# Fitting a nanobody to a Helicobacter pullorum nuclease-like protein

The nanobody covered a patch where a helix, a loop and neighboring strands met on a nuclease-like protein from Helicobacter pullorum. This surface mixed exposed hydrophobic side chains with charged ones.

Target sequence: MQRRIAVLHKEAIKRLEISSIIAIFAFIGYFFGDRITFLDKKMTAEVIKVYDGDTMTLQNGEDKLRVRFFGIDAPELKQEYGKESREHLLKMCPLGSKAELSIKETDKYNRLVAIINCNGYNLNKEQVAKGYAWAYTDYSFAYYTNQFNAKMKKLGLWEQDNPIEPKEWRRLQKK

Starting nanobody: EVQLVESGGGVVQPGGSLRLSCVASRISFDYYARAWYRQTPGNQRDWLATIMDGDFTSYADSVKGRFTVSRDNAKNTVYLQMNSLRPEDTALYYCRDFDDDYWGQGTLVTVSS

Here is the predicted structure of the unmutated complex.
Amino acid sequence: MQRRIAVLHKEAIKRLEISSIIAIFAFIGYFFGDRITFLDKKMTAEVIKVYDGDTMTLQNGEDKLRVRFFGIDAPELKQEYGKESREHLLKMCPLGSKAELSIKETDKYNRLVAIINCNGYNLNKEQVAKGYAWAYTDYSFAYYTNQFNAKMKKLGLWEQDNPIEPKEWRRLQKK
Amino acid sequence: EVQLVESGGGVVQPGGSLRLSCVASRISFDYYARAWYRQTPGNQRDWLATIMDGDFTSYADSVKGRFTVSRDNAKNTVYLQMNSLRPEDTALYYCRDFDDDYWGQGTLVTVSS
Repeated sequence: MQRRIAVLHKEAIKRLEISSIIAIFAFIGYFFGDRITFLDKKMTAEVIKVYDGDTMTLQNGEDKLRVRFFGIDAPELKQEYGKESREHLLKMCPLGSKAELSIKETDKYNRLVAIINCNGYNLNKEQVAKGYAWAYTDYSFAYYTNQFNAKMKKLGLWEQDNPIEPKEWRRLQKK
Repeated sequence: EVQLVESGGGVVQPGGSLRLSCVASRISFDYYARAWYRQTPGNQRDWLATIMDGDFTSYADSVKGRFTVSRDNAKNTVYLQMNSLRPEDTALYYCRDFDDDYWGQGTLVTVSS
């Protein structure tokens, strides 16, 4: 499809701003943030606690780091497949393992939102690809294809007929 | 002060068995996970086995099928049953508690003819 080339005007050129460039990077971050990690702060830390399939505590020296996995939403521990989702992480990354974090941001609960690499695994990707977490598309499109493939292969939680998303499950618990 | 105390080390022949114990010096009603490590001179501590709440256990490949971790929560004790011992299992064995990152002083295991 060809579009007519718009006549560039001096005022139109002056409106090409840093804010427009920032918007382009935000778009790229939403769709490709799992693959573009060179701007992320990187660190290595030891896994000391795994609460569920998307939440850990790591330790770097004296500092304990609360970590939330970027772009995924795992079943709650008491939810169906919640125990299995946690155990899937622990098989790839046992307690005491050294993991590399690629930190995207700090959330309002002071958790590091990150991509976690451990023992040769991208844990975020593996959780979705093997059917132990949802791609969290409210936040990022990064793992959508991994989820689609896991659904088609009926892996893990997708062997259930109507798996309940963690967001919906949490709503139902409030009554 | 909270301390972990390992015991049960000693000298054993190849193919033999030992049972190590790890006892907290204070009563602890909640713990998340305990693990066994070993260390040879000049090397870092090597992870061997972990036992967690809900009885999830995991093992290093080097000890799978030979070592078994278990617990008695009433005694605040974690055990390491070591079978089919080999000379390369000779090491100082440590217990670790992950809640507050406590380590014991170690118990020596020597496997020799």

Every structure and outcome here was computed, so even the plausible effects on binding remain unmeasured predictions. Numbering runs sequentially along each chain, without an antibody scheme. Each mutant was made from the parent, the best nanobody up to that point.

## The strands and the helix

With F98Y in CDR3, the nanobody was predicted to bind far worse. Its F98 had rested against target I48, L95 and G96, but the mutant could not be placed reliably. The old contacts did not explain why one added hydroxyl cost so much.

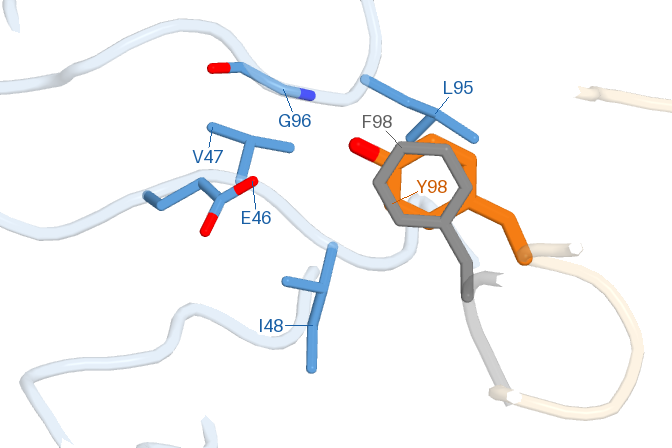
F98Y near target I48, L95 and G96, with the old side chain gray, the new one orange and target residues blue. Here and below, any dashes link polar atoms that lie close in one sampled model; the discussion ignores those that don't recur across predictions.

Together, D53E and R96Y strongly disfavored predicted binding, leaving no dependable pose. The binder's D53 had formed a salt bridge with target R86, and its R96 another with target E46. Glutamate kept the first charge while tyrosine removed the second, but their effects could not be separated.

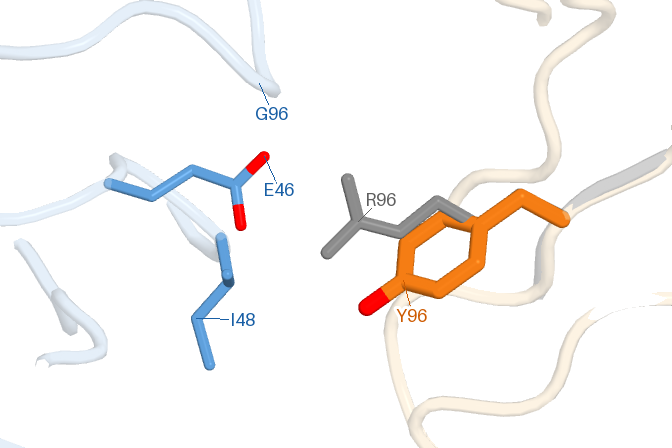
R96Y, overlaid on the parent's pose, near target E46, I48 and G96.

The pair Y32E and F98L greatly destabilized the modelled complex. In CDR1, Y32 had touched target K49 and L95 and hydrogen-bonded to R86 and the V50 backbone. The mutant had no clear placement, perhaps because it gave up two aromatic rings beside target L95.

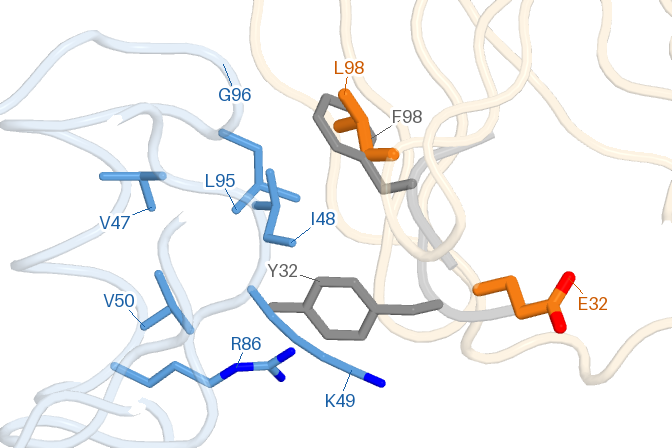
Y32E and F98L, overlaid on the parent's pose, near target I48, K49, V50, R86 and L95.

For D53N with D101G, predicted binding worsened sharply and the pose became uncertain. Asparagine removed the charge facing target R86, while glycine removed the side chain hydrogen-bonded to target Q59. Either could have mattered.

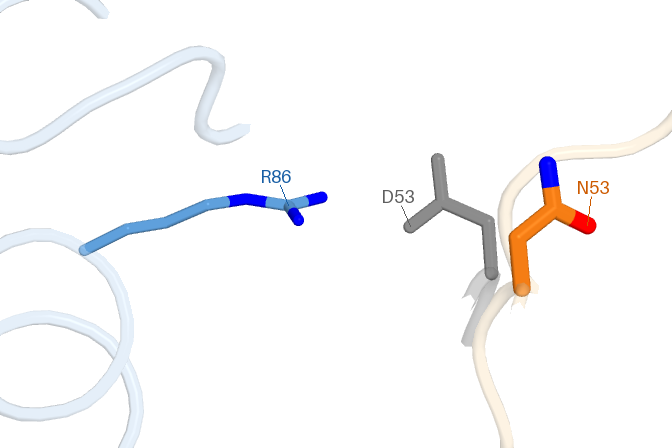
D53N, overlaid on the parent's pose, near target R86.

Computationally, a mutant carrying S28T, D53Y and F56Y compared very poorly with the parent and found no settled position. The binder's S28 had made no lasting contact, while F56 had lain against E87 and L90 on the target helix. Losing the acid opposite target R86 was one possible cause.

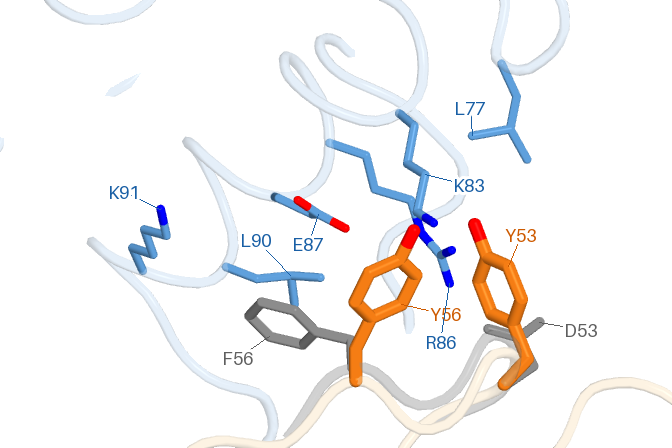
D53Y and F56Y, overlaid on the parent's pose, near target R86, E87, L90 and K91.

With D101T alone, the nanobody was expected to bind much more weakly. No trustworthy pose emerged, suggesting that the branched, neutral threonine could not replace aspartate beside target Q59.

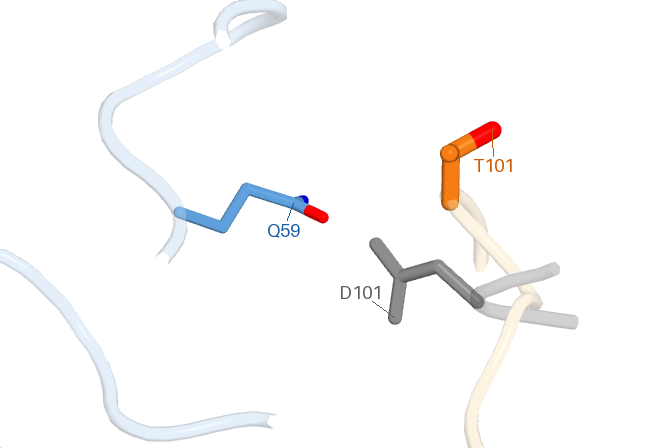
D101T, overlaid on the parent's pose, near target Q59.

Combining F56I, S58V and D99E heavily disfavored predicted binding, and the placement was again unreliable. The binder's S58 had lacked a steady contact and D99 had only grazed target K64. Swapping the ring on the target helix for a branched side chain was therefore a suspect, though unproven.

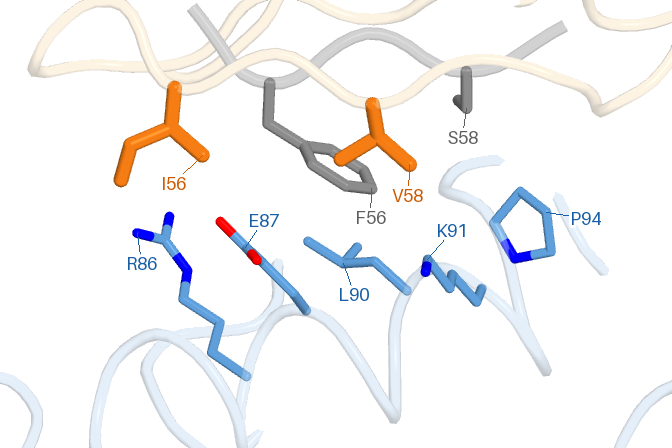
F56I and S58V near target R86, E87, L90, K91 and P94.

## The loop and its flanks

The trio A33N, M52Q and F56M stabilized the modelled complex and became the new parent. The binder's N33 leaned on target L95, which alanine had scarcely reached. Its Q52 traded methionine's packing on target L90 and L95 for contact with P94 and a hydrogen bond to the L95 backbone. Its flexible M56 lay on target L90 and K91.

The pose shifted too. The binder's Y32 left target K49, V50 and L95, while framework Y37 hydrogen-bonded to target E46 and framework W47 reached target G96. Satisfying the loop's backbone may have helped, but no single mutation could claim the gain.

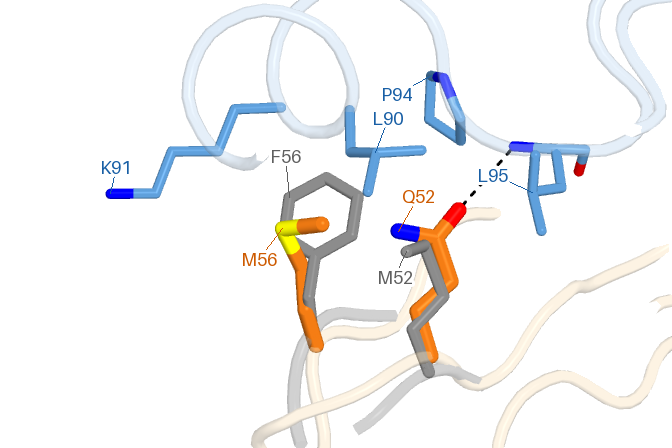
M52Q and F56M near target L90, K91, P94 and L95, with the old binder overlaid on the new pose.

When D53E and F98Y were made together, predicted binding improved, and both were kept. In the shifted pose the binder's D53 had no steady partner, and the longer glutamate restored the salt bridge to target R86. Its Y98 still covered target I48 and L95, though packing on G96 went, as did the bridge from binder R96 to target E46. Both mutations had appeared in much poorer mutants earlier, so their value seemed to depend on the surrounding residues and pose.

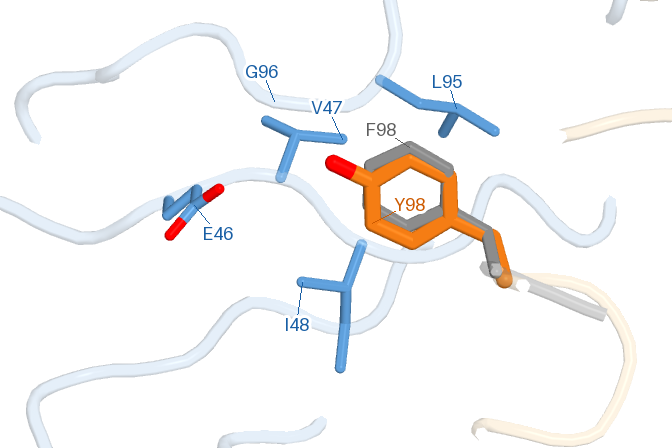
F98Y near target E46, I48, L95 and G96.

The E53W mutant bound less favorably than the parent in the computation. Tryptophan gave up the salt bridge to target R86 and made no stable contact in return, which argued for an acid here.

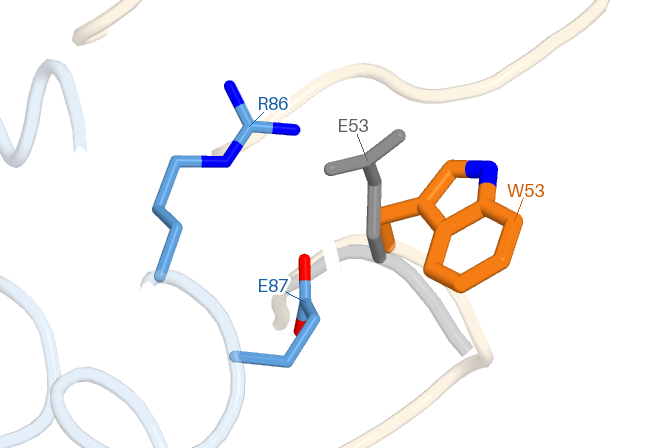
E53W near target R86 and E87.

With Y98E, the nanobody was predicted to bind far worse, and no convincing pose remained. A charged carboxylate was probably a poor substitute for a ring on the hydrophobic target residues I48 and L95.

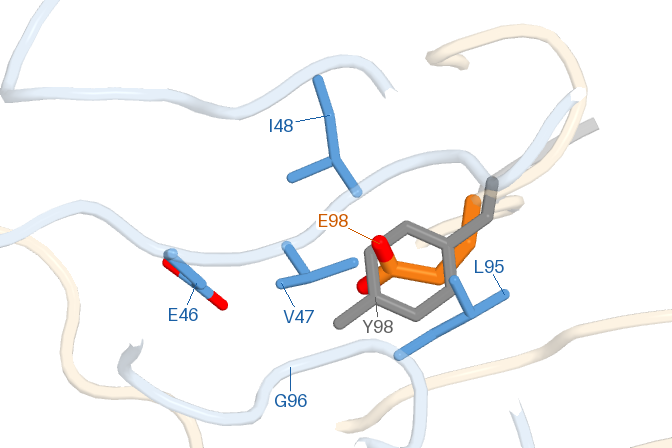
Y98E, overlaid on the parent's pose, near target E46, I48, L95 and G96.

Y98T with D99E also strongly disfavored predicted binding, leaving the placement unresolved. The binder's D99 had only brushed target K49. Threonine may have been too small to span target I48 and L95, although it was not tested alone.

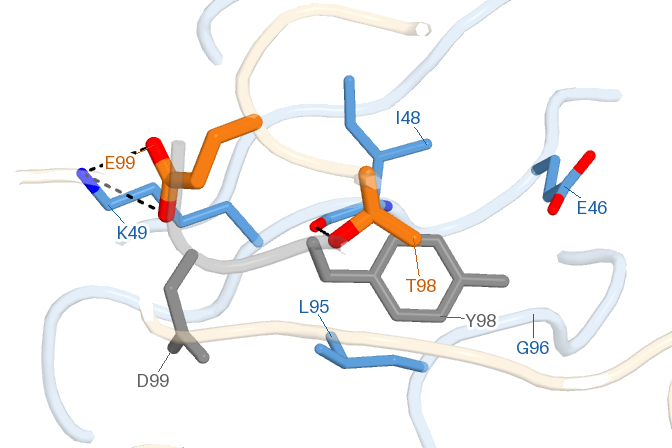
Y98T and D99E near target I48, K49, L95 and G96.

Pairing Y98F with D99E destabilized the modelled complex. The binder's F98 packed against target I48, L95 and G96, its R96 regained target E46, and its E99 had no steady partner. These contacts did not explain the decline. Still, with D99E in both mutants, phenylalanine cost less than threonine, which supported a ring at position 98.

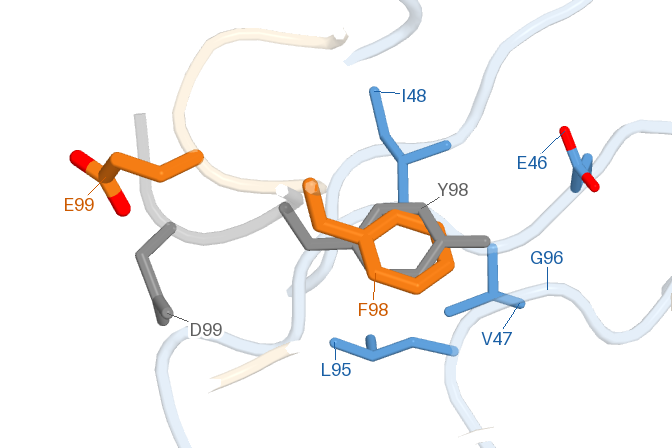
Y98F and D99E near target E46, I48, L95 and G96.

## CDR2 beside the target's proline

For T50Y, S58Y and D99N together, predicted binding fell steeply and the pose was undetermined. The binder's T50 had touched target L95 and hydrogen-bonded to its backbone, while S58 had sat against target P94. Two tyrosines may have crowded this close approach.

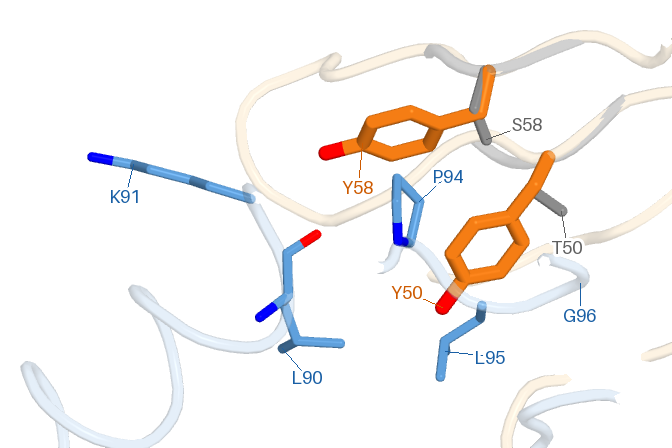
T50Y and S58Y, overlaid on the parent's pose, near target L90, P94, L95 and G96.

Computationally, S58G compared favorably with the parent and replaced it. Glycine hardly met target P94, but its neighbors gained contacts: binder W47 hydrogen-bonded to the target L95 backbone, Q52 reached target L90, and M56 reached target E87. Removing the side chain perhaps let the whole face settle closer.

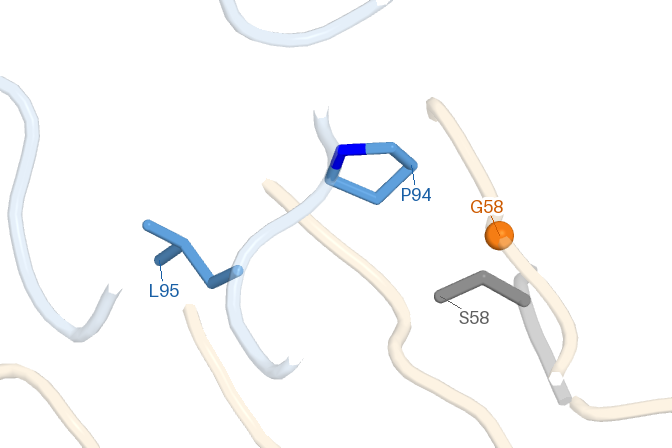
S58G near target P94 and L95.

With G58P and D99S, the nanobody was expected to bind much worse. The binder's P58 pressed on target P94, and its position 99 stayed out of steady contact. Although binder E53 gained target L90, T50 lost its packing on target L95 and M56 left target E87. Proline's rigid ring may have disturbed the fit.

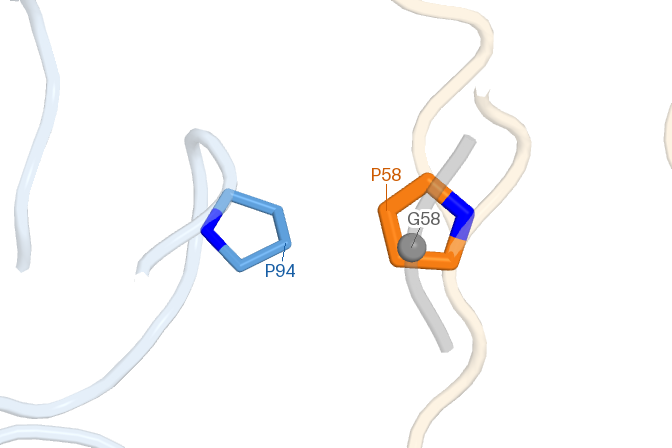
G58P near target P94.

M56E with G58I greatly disfavored predicted binding. The binder's E56 merely skimmed target K91, where methionine had covered E87, L90 and K91, and its I58 packed against target P94. Hydrogen bonds from binder W47 and Y98 to the target backbone disappeared, along with Q52's contact on target L90. An acid near target E87 or added bulk at position 58 could each have been responsible.

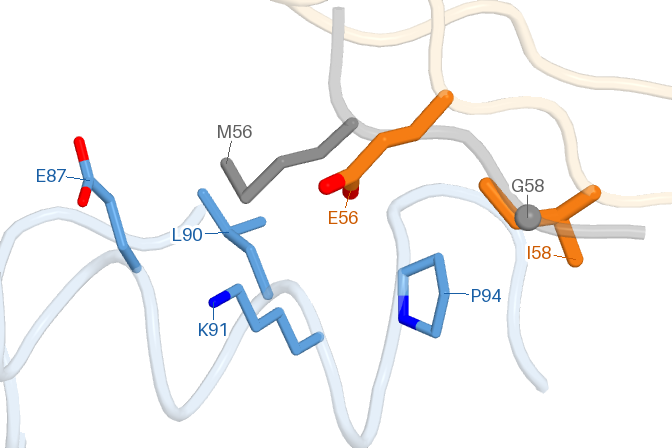
M56E and G58I near target E87, L90, K91 and P94.

## The whole interface

The best design carried A33N, M52Q, D53E, F56M, S58G and F98Y. It was predicted to bind far better than the starting nanobody, with a confidently modelled interface.

Final nanobody: EVQLVESGGGVVQPGGSLRLSCVASRISFDYYNRAWYRQTPGNQRDWLATIQEGDMTGYADSVKGRFTVSRDNAKNTVYLQMNSLRPEDTALYYCRDYDDDYWGQGTLVTVSS

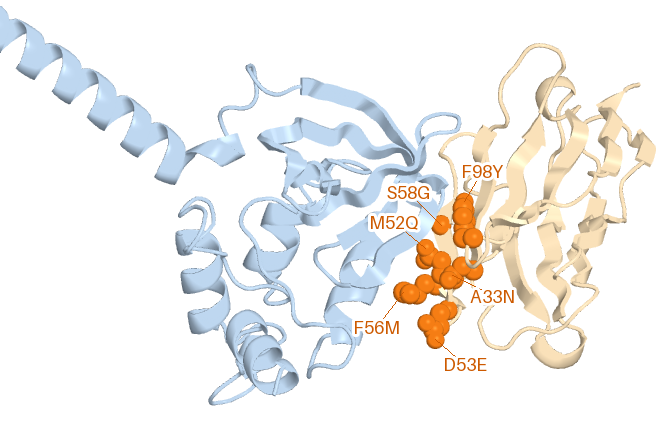
The final complex, with the target pale blue, the binder pale orange and side chains that differ from the start as orange spheres.

The predictions favored a binder built around target L95. Binder N33, T50 and Y98 packed on that leucine, while W47, T50 and Q52 hydrogen-bonded to its backbone. Position 98 suited an aromatic ring reaching target I48, and in the final pose its tyrosine also bonded to the target G96 backbone.

Along the target helix, the models favored a long acid at binder position 53 for R86 and a flexible hydrophobic side chain at 56 across L90. Glycine did best at 58, opposite target P94. On the strands, binder Y37 hydrogen-bonded to target E46, R96 hydrogen-bonded to target Q59, and D101 formed a salt bridge with target K64.

The predictions discouraged an acid at binder position 98, tryptophan at 53 and, in the starting pose, threonine at 101. Bulk at 50 or 58, an acid at 56 and a small side chain at 98 also looked unfavorable, though these were tested only alongside other mutations.